The binder, a nanobody, covered a surface of short strands and adjoining loops on a Peptidase M23 domain-containing protein from Leucobacter. Acidic side chains lay there among leucines, alanines and prolines. All structures and effects on binding described here were computed, and are presumably reasonable estimates rather than measurements.

The target sequence was: MLLSLVSRAGSVWSVGLEPGTPTLPPADSPYWLPPLGTPLEVSGPYRPPPTPYASGHRGIDLPAAPGELVHAPVGGVVSFVGQVADRHVLSVRVDSRTVVSFEPIEQADAALTEGAQVLPRQPLGIVAEGGHCLDECLHLGVRVDDEYVNPLRYFLGKPVLLPW

The starting nanobody was: EVQLLESGGGEVQPGGSLRLSCAASGFTLSDYQMSWYRQAPGKQREWVSTISPDDTIIYAESVKGRFTISRDNAKNTLYLQMSSLRAEDTAVYYCAKFVIDLGGGRYTRTFYWGQGTLVTVKP

Predicted structure:
Amino acid sequence: MLLSLVSRAGSVWSVGLEPGTPTLPPADSPYWLPPLGTPLEVSGPYRPPPTPYASGHRGIDLPAAPGELVHAPVGGVVSFVGQVADRHVLSVRVDSRTVVSFEPIEQADAALTEGAQVLPRQPLGIVAEGGHCLDECLHLGVRVDDEYVNPLRYFLGKPVLLPW
Amino acid sequence: EVQLLESGGGEVQPGGSLRLSCAASGFTLSDYQMSWYRQAPGKQREWVSTISPDDTIIYAESVKGRFTISRDNAKNTLYLQMSSLRAEDTAVYYCAKFVIDLGGGRYTRTFYWGQGTLVTVKP
């Protein structure tokens, strides 16, 4: 399942990957699927603030470009979509305790409003502009019982380990 | 060499229709996420529609129900059928190819753009 080397086996959902791109987890995996169609790559790590109002990072940043397609990593129900300050946010309630949020994102369909069901791998929208990403990332946050948690615990394995 | 050549733009009355074409060369169009974007005078380029290799199609809310993205794999050509056109649809329309490549041990994200084709909807 994990890709630990520079293997370039191509296997993708709904993205234009070059041949030889590392494979992604099977769609029936118990782990969440990477939302950008590549093995998960983190440019901004989770760094919870020491107090609710202190500075920190309440999710992970994934390298991304505006216009890049975003897919649901897991099924659920849209619990929020709308403008927050200078960016759009879309959230999916995964279960009674767990919500995953994406920003900045322009939703794929007006029907993706609160209450809409989404399936794993379903297109949610495209990476947008705004927020702290400055056109270089997609921010992914996870809350369990309204407390932010490190999203990495939901994804398969280590990041792809390649020479820098 | 990746090339995208848009055509089919022109002047049209409100409520009219146009079909835009984007002829692709240097790659197989159906292997990539392909999109239409537009840029109105004085505005930022905005996303219009996307079609993925697995035929997942999405539209911006402003065009849903009026525009249809499609492709003809035999002609290696992307299309945007526009109907019920409004003055706010006036823009230069761009075809875009999205590529993720593993270069130098990192994933690199690149958009390739055509030259654009102008659509003018009279007030």

Numbering ran sequentially along each chain, without an antibody scheme. Of the nanobody's binding loops, CDR1 initially met target Glu18, Gly67 and Leu69, CDR2 reached Ser14, Leu69 and Ile126, and CDR3 spanned Glu18, Thr38 and Glu68. Each variant was made from the best design so far, called the current lead, and every replacement was in the binder.

## Variant 1: positions 98 and 99

The first variant changed phenylalanine 98 to histidine and valine 99 to leucine in CDR3, where the original residues lay against target Glu68 and Glu18, respectively. The pair was predicted to make the nanobody bind far worse. No reliable bound arrangement emerged, so the added polarity and added bulk could not be judged separately.

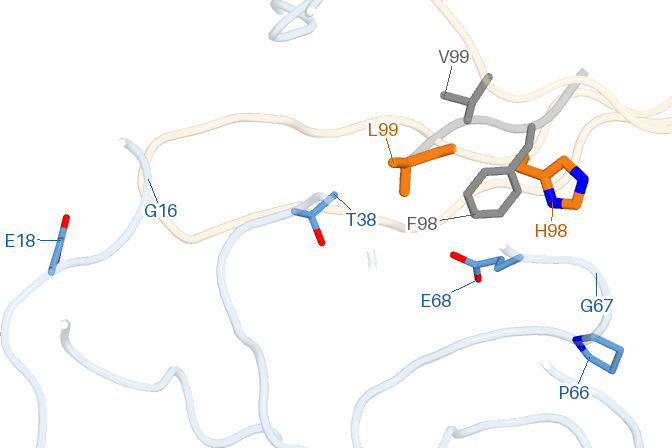
Phenylalanine 98 to histidine and valine 99 to leucine near target Glu18 and Glu68, with old side chains gray, new ones orange and target residues blue. Here and below, any dashes link polar atoms that lie close in one sampled model; a bond that most other predictions lack is treated as absent in the text.

## Variant 2: positions 59 and 100

Tyrosine 59 to glutamate was paired with isoleucine 100 to threonine. Tyr59 had no persistent contact, whereas Ile100 touched target Leu17 and Thr38 and shared a backbone hydrogen bond with Glu18. Against the target, this variant performed worse than the current lead in the prediction. Its placement was uncertain, though a smaller, polar residue at 100 may have weakened the packing.

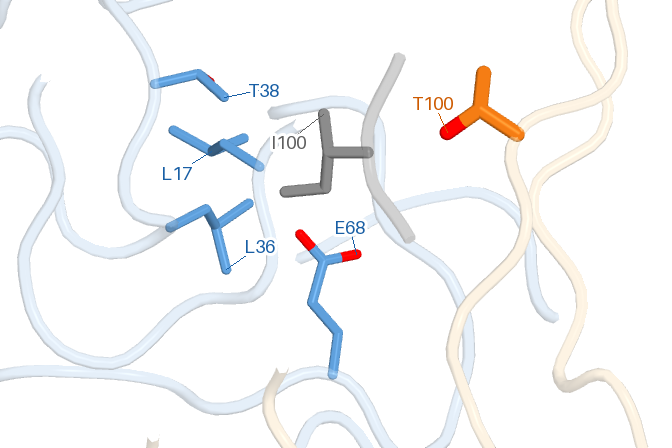
Isoleucine 100 to threonine, overlaid on the earlier pose beside target Leu17 and Thr38.

## Variant 3: positions 101 and 111

The replacements were aspartate 101 to proline and phenylalanine 111 to methionine. Asp101 rested on target Glu18, and Phe111 grazed Ala65 and Pro66. The sequence containing both was expected to bind far more loosely, and it could not be placed with confidence. Proline restricts the backbone and might have distorted CDR3, but its effect was not isolated.

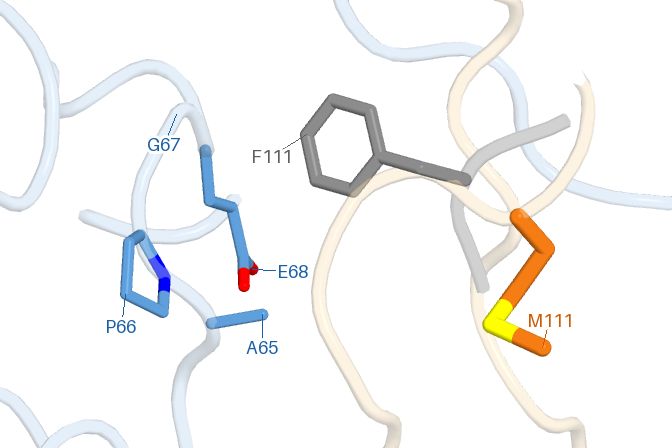
Phenylalanine 111 to methionine, overlaid on the earlier pose beside target Ala65 and Pro66.

## Variant 4: positions 54 and 101

This variant changed aspartate 54 to glutamine, in light contact with target Ser14, and aspartate 101 to arginine, against Glu18. Owing to these replacements, the modelled complex strengthened, and the variant became the current lead. Gln54 still only brushed Ser14, while Arg101 formed a salt bridge with Glu18. Exchanging a like charge for an opposite one plausibly helped, although removing either aspartate could have suited this acidic surface.

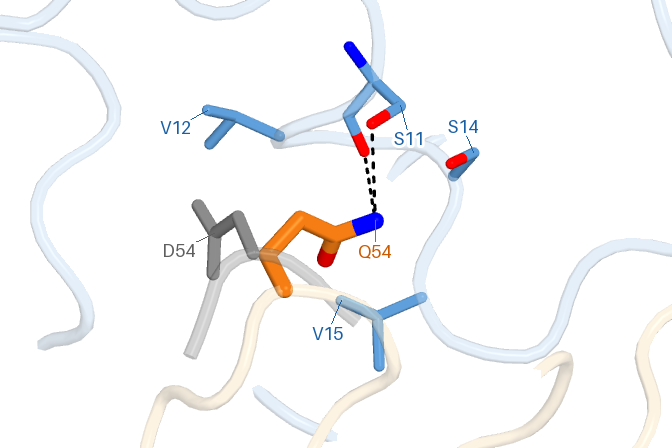
Aspartate 54 to glutamine near target Ser14 and Val15.

## Variant 5: positions 53, 98, 106 and 107

Proline 53 to leucine and phenylalanine 98 to valine accompanied arginine 106 to tyrosine and tyrosine 107 to phenylalanine. Pro53 had no regular partner, Phe98 met target Glu68, and Arg106 skimmed Glu41 and Leu162. Tyr107 lay across Thr21, Thr38, Pro39 and Glu41. Introduced together, the replacements severely compromised predicted affinity. With no dependable pose, the loss could not be traced to any one of them.

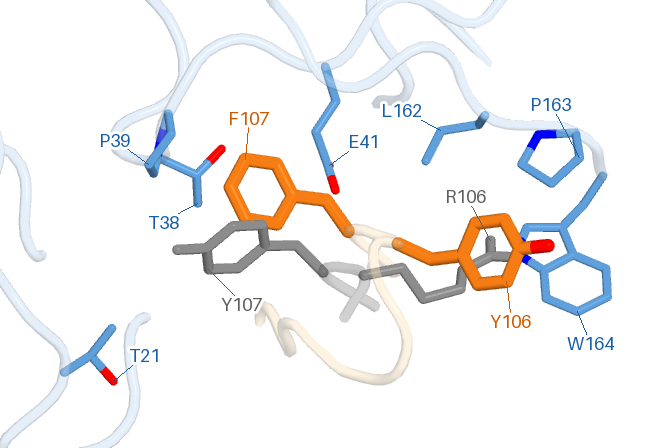
Arginine 106 to tyrosine and tyrosine 107 to phenylalanine, overlaid on the earlier pose beside target Pro39 and Glu41.

## Variant 6: positions 58 and 99

Isoleucine 58 to leucine altered a CDR2 residue resting on target Ala108 and Ile126, and valine 99 to threonine altered one against Glu18. These changes were computed to make the nanobody bind better, and both were carried forward. Leu58 contacted Leu69, Ala108 and Gly125, while Thr99 stayed on Glu18. Leucine's different branching may have fitted the nonpolar patch better, or threonine's hydroxyl may have suited its acidic neighbour.

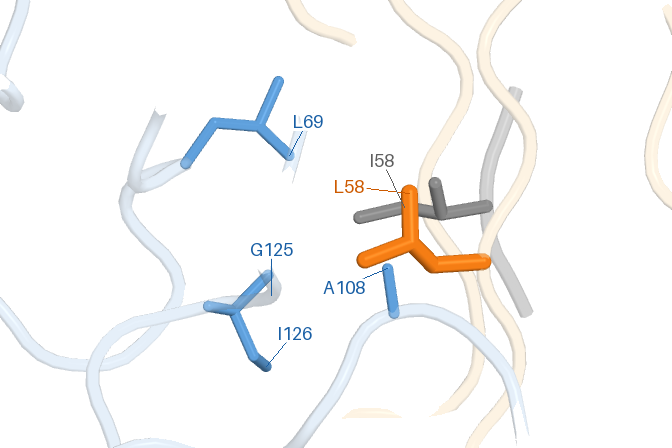
Isoleucine 58 to leucine among target Leu69, Ala108, Gly125 and Ile126.

## Variant 7: positions 33 and 102

Glutamine 33 to tyrosine was combined with leucine 102 to serine. Gln33, in CDR1, hydrogen-bonded to the backbone of target Gly67 and Leu69, and Leu102 touched Pro22. The variant's predicted performance fell below that of the current lead. The nanobody adopted a different pose, with Tyr33 against Leu69, Ala108 and Pro123 and Ser102 hydrogen-bonded to Arg121. These contacts apparently did not compensate for those lost, which included the glutamine's backbone bonds.

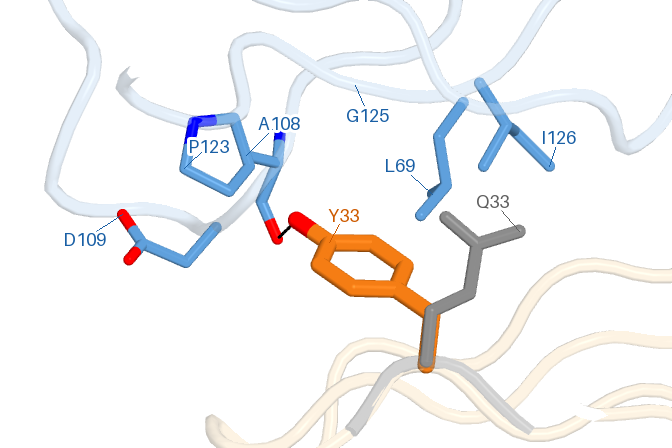
Glutamine 33 to tyrosine near target Leu69, Ala108 and Pro123, with the old binder overlaid on the new pose.

## Variant 8: positions 58 and 97

This variant changed leucine 58 to serine and lysine 97 to asparagine. Leu58 covered target Leu69, Ala108 and Gly125, whereas Lys97 scarcely reached Glu18. The resulting sequence was predicted to bind much more loosely, and no credible complex was obtained. A small, polar serine probably covered the nonpolar patch poorly, though losing the lysine may also have mattered.

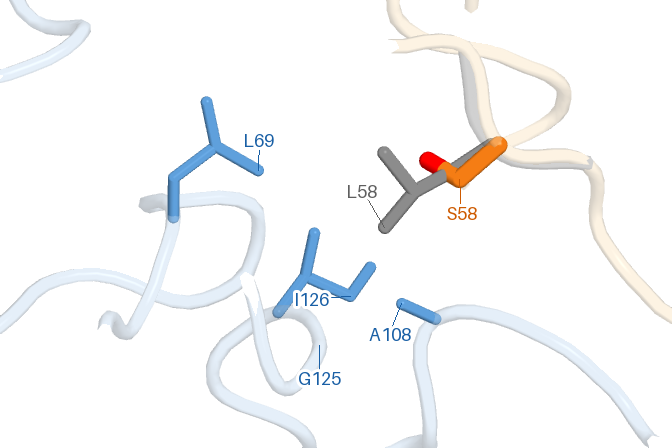
Leucine 58 to serine, overlaid on the earlier pose beside target Leu69 and Ala108.

## Variant 9: positions 52 and 54

Serine 52 to histidine and glutamine 54 to tryptophan enlarged two CDR2 residues, the first lightly touching target Leu69 and the second Trp13 and Ser14. With these replacements, the computed complex weakened greatly. Its geometry was unresolved, so crowding by the larger rings remained only a possible explanation.

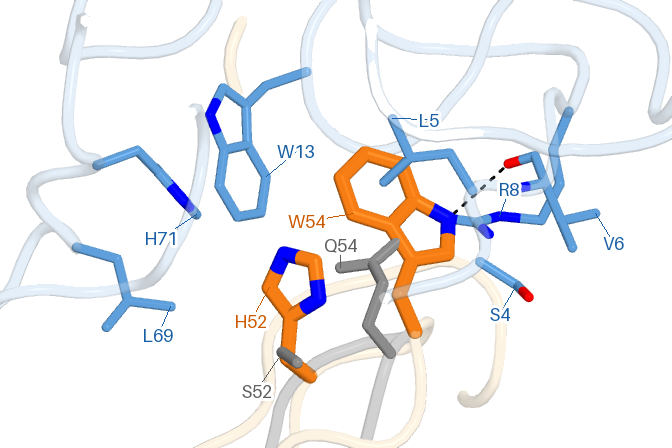
Serine 52 to histidine and glutamine 54 to tryptophan near target Trp13 and Leu69.

## Variant 10: positions 54, 55, 98 and 111

Glutamine 54 to glutamate and aspartate 55 to tyrosine came with phenylalanine 98 to leucine and phenylalanine 111 to threonine. Gln54 grazed target Trp13 and Ser14, Asp55 had no lasting contact, and the phenylalanines lay on Glu68 and Gly67, respectively. Introduced into the binder, the set improved predicted affinity, and all four entered the current lead.

Leu98 kept the Glu68 contact, Thr111 only brushed Ala65, and neither Glu54 nor Tyr55 engaged the target steadily. Binder Arg109 also lost a salt bridge with target Glu41. The contacts therefore did not explain the gain.

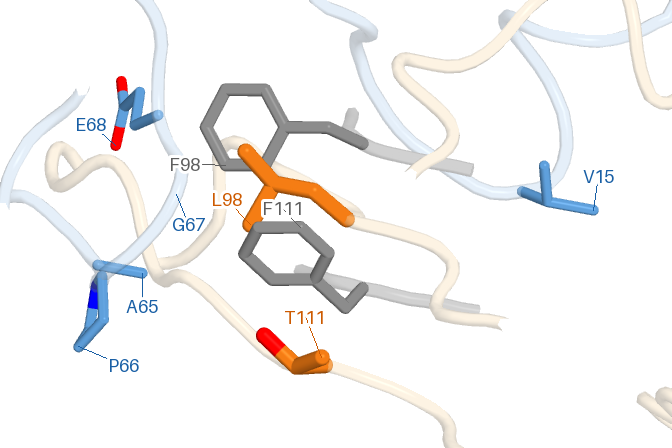
Phenylalanine 98 to leucine and phenylalanine 111 to threonine near target Ala65, Gly67 and Glu68.

## Variant 11: positions 58 and 101

The replacements were leucine 58 to aspartate and arginine 101 to glutamate. Leu58 still sat on target Leu69, Ala108 and Gly125, but Arg101 no longer held a steady contact. The pair was expected to make the nanobody bind far worse, and no trustworthy pose was found. Burying a carboxylate on the nonpolar patch would probably be costly, as would adding negative charge near an acidic surface.

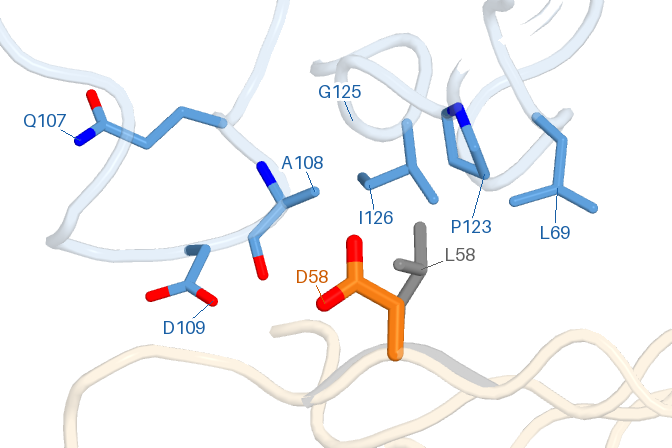
Leucine 58 to aspartate, overlaid on the earlier pose beside target Leu69, Ala108 and Asp109.

## Variant 12: positions 105 and 107

Glycine 105 to arginine accompanied tyrosine 107 to alanine. Gly105 just reached target Glu41, while Tyr107 lay on Thr38, Pro39 and Glu41 and made a backbone hydrogen bond to the last. The variant was modelled as performing worse than the current lead. Ala107 kept that bond but lost the packing, binder Ile100 left Thr38, and Arg105 merely grazed Glu41. Removal of the ring seemed the likelier cause.

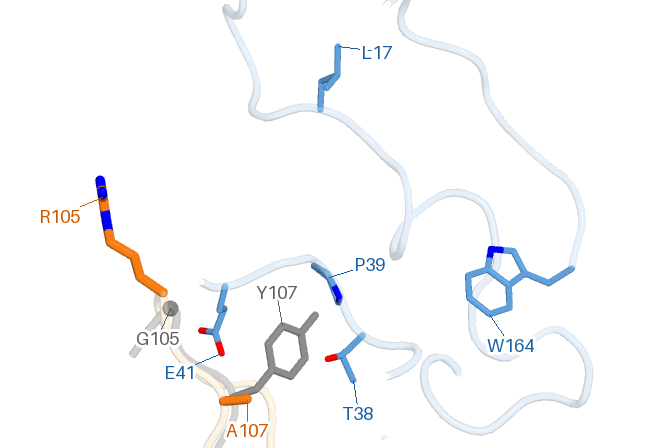
Glycine 105 to arginine and tyrosine 107 to alanine near target Thr38, Pro39 and Glu41.

## Variant 13: positions 31 and 107

Aspartate 31 to tryptophan, at a CDR1 site without steady contact, was joined by tyrosine 107 to asparagine, over target Thr38, Pro39 and Glu41. This sequence bound far more loosely in the prediction. Trp31 reached Pro19, and Asn107 added a hydrogen bond to Glu41 but left Thr38 and Pro39. Binder Leu102 gained contact with Thr38, and binder Arg109 regained its Glu41 salt bridge while leaving Ala65. The additions apparently could not substitute for the ring's broad packing.

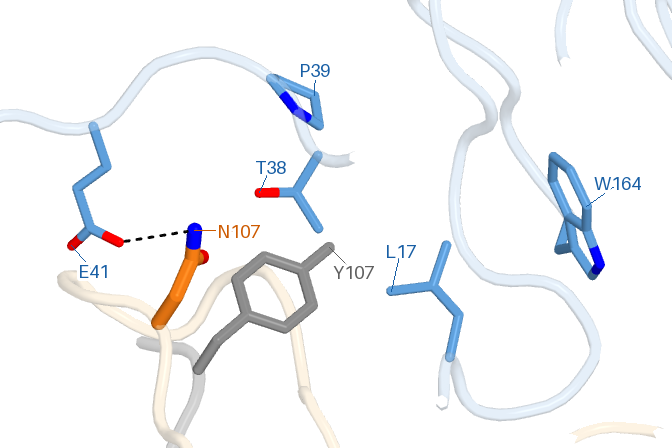
Tyrosine 107 to asparagine near target Thr38, Pro39 and Glu41.

## Variant 14: positions 31 and 33

This variant changed aspartate 31 to isoleucine and glutamine 33 to leucine. Only Gln33 had engaged the target consistently, through the backbone of Gly67 and Leu69. Owing to the pair, the modelled complex weakened sharply and lacked a well-defined pose. Leucine's side chain cannot form hydrogen bonds, which suggested, as the earlier tyrosine had, that the glutamine's amide mattered.

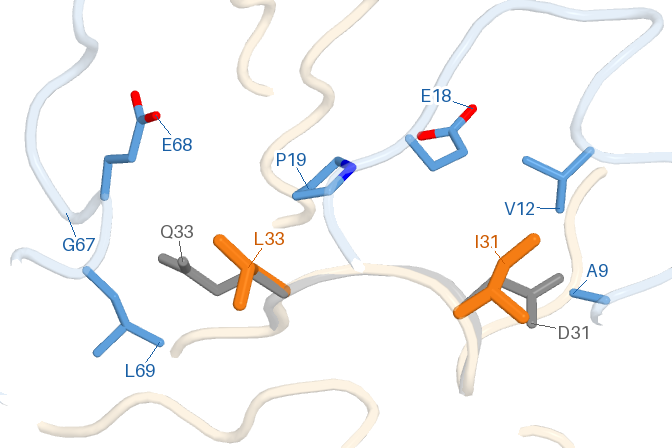
Aspartate 31 to isoleucine and glutamine 33 to leucine, overlaid on the earlier pose beside target Pro19, Gly67 and Leu69.

## Variant 15: positions 98 and 109

Leucine 98 to tryptophan and arginine 109 to methionine both altered partners of target Glu68. Leu98 leaned on it, while Arg109 formed a salt bridge with it, lay along Pro63 to Ala65 and hydrogen-bonded to the Pro63 backbone. Once these were introduced, computed affinity was heavily compromised. No placement was convincing, but methionine could not supply arginine's polar bonds, and tryptophan may have been too large.

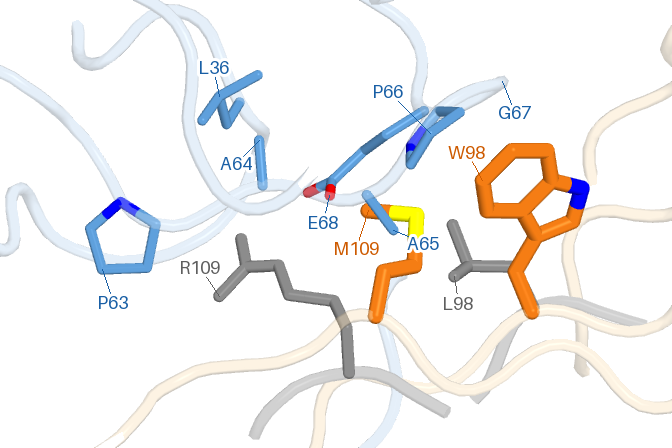
Leucine 98 to tryptophan and arginine 109 to methionine, overlaid on the earlier pose beside target Pro63 and Glu68.

## Variant 16: positions 31 and 107

Aspartate 31 to serine was combined with tyrosine 107 to asparagine. Asp31 lacked a stable partner, and Tyr107 covered target Thr38, Pro39 and Glu41. The replacements were predicted to make binding far worse. Ser31 skimmed Pro19, and Asn107 again engaged only Glu41. Similar losses with either a large or a small residue at 31 pointed to the asparagine, although both variants also lacked Asp31.

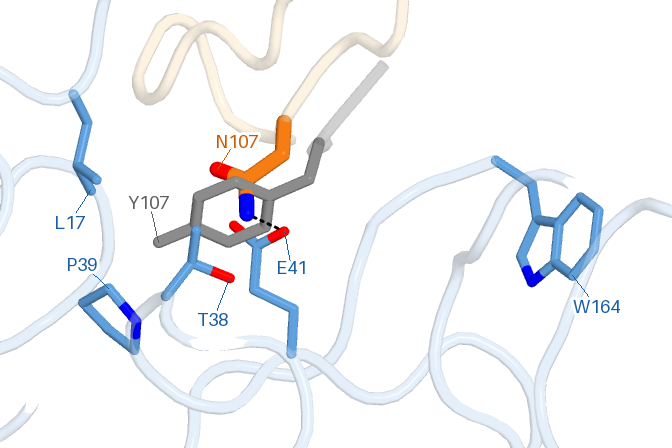
Tyrosine 107 to asparagine beside target Thr38, Pro39 and Glu41.

## Variant 17: positions 58 and 98

Leucine 58 to asparagine altered the contact with target Leu69, Ala108 and Gly125, and leucine 98 to arginine altered that with Glu68. Against the target, the variant was computed to perform far worse than the current lead. Without a reliable pose, there was no evidence that Arg98 paired with Glu68. The loss was consistent with the earlier polar replacements at 58, though none had been tested alone.

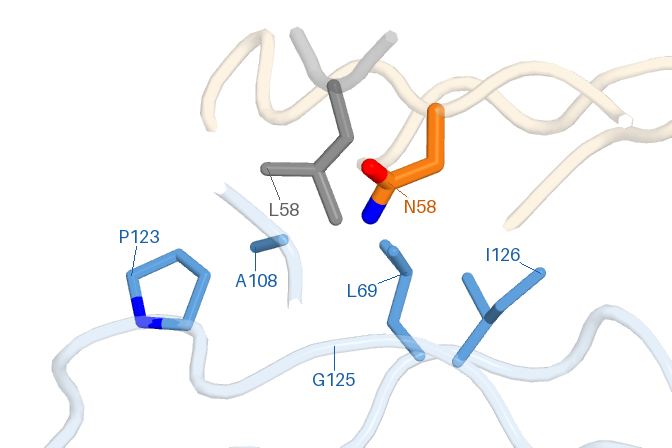
Leucine 58 to asparagine among target Leu69, Ala108 and Gly125.

## Variant 18: positions 31, 50, 107 and 109

Aspartate 31 to arginine and threonine 50 to alanine accompanied tyrosine 107 to aspartate and arginine 109 to lysine. Asp31 had no consistent contact, and Thr50 lightly touched target Gly67, Leu69 and Ile126. Tyr107 covered Thr38, Pro39 and Glu41, while Arg109 linked Pro63 and Glu68. This sequence was expected to bind far more loosely, and its orientation remained uncertain. Asp107 may have repelled Glu41, and lysine may have preserved arginine's charge without its hydrogen-bonding geometry.

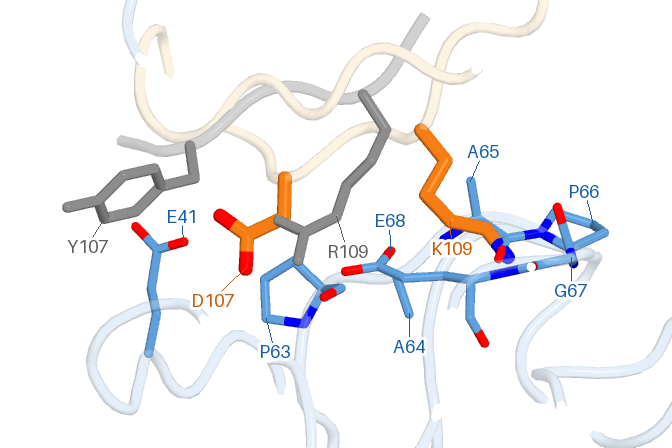
Tyrosine 107 to aspartate and arginine 109 to lysine, overlaid on the earlier pose beside target Glu41, Pro63 and Glu68.

## The final design and the target's preferences

Variant 10 was the best design overall and was predicted to bind far better than the start, with moderate confidence in its interface. It carried Glu54, Tyr55, Leu58, Leu98, Thr99, Arg101 and Thr111, accumulated through variants 4, 6 and 10.

Its sequence was: EVQLLESGGGEVQPGGSLRLSCAASGFTLSDYQMSWYRQAPGKQREWVSTISPEYTILYAESVKGRFTISRDNAKNTLYLQMSSLRAEDTAVYYCAKLTIRLGGGRYTRTTYWGQGTLVTVKP

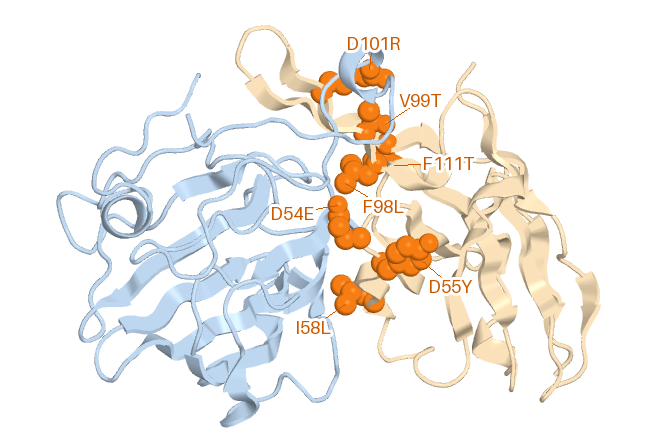
The final complex, with the target pale blue, the binder pale orange and side chains that differ from the start as orange spheres.

Because every variant combined replacements, preferences at single positions remained inferences. The predictions favored an aliphatic residue at binder position 58, with leucine covering target Leu69, Ala108 and Gly125, and glutamine at 33 to hydrogen-bond with the backbone of Gly67 and Leu69. In CDR3 they favored leucine or phenylalanine at 98 against Glu68, isoleucine at 100 on Thr38, tyrosine at 107 across Thr38, Pro39 and Glu41, and arginine at 109 between Pro63 and Glu68. Binder Lys64 and Arg106 added salt bridges to target Asp109 and Glu41, respectively, and framework Trp47 rested on target Glu106 and Ile126.

The predictions disfavored variants with polar or charged residues at 58, bulky rings at both 52 and 54, or replacements of Gln33, Tyr107 or Arg109. Overall, they favored a binder that kept the target's nonpolar patches covered, bonded to its exposed backbone and met its acidic side chains with positive charge.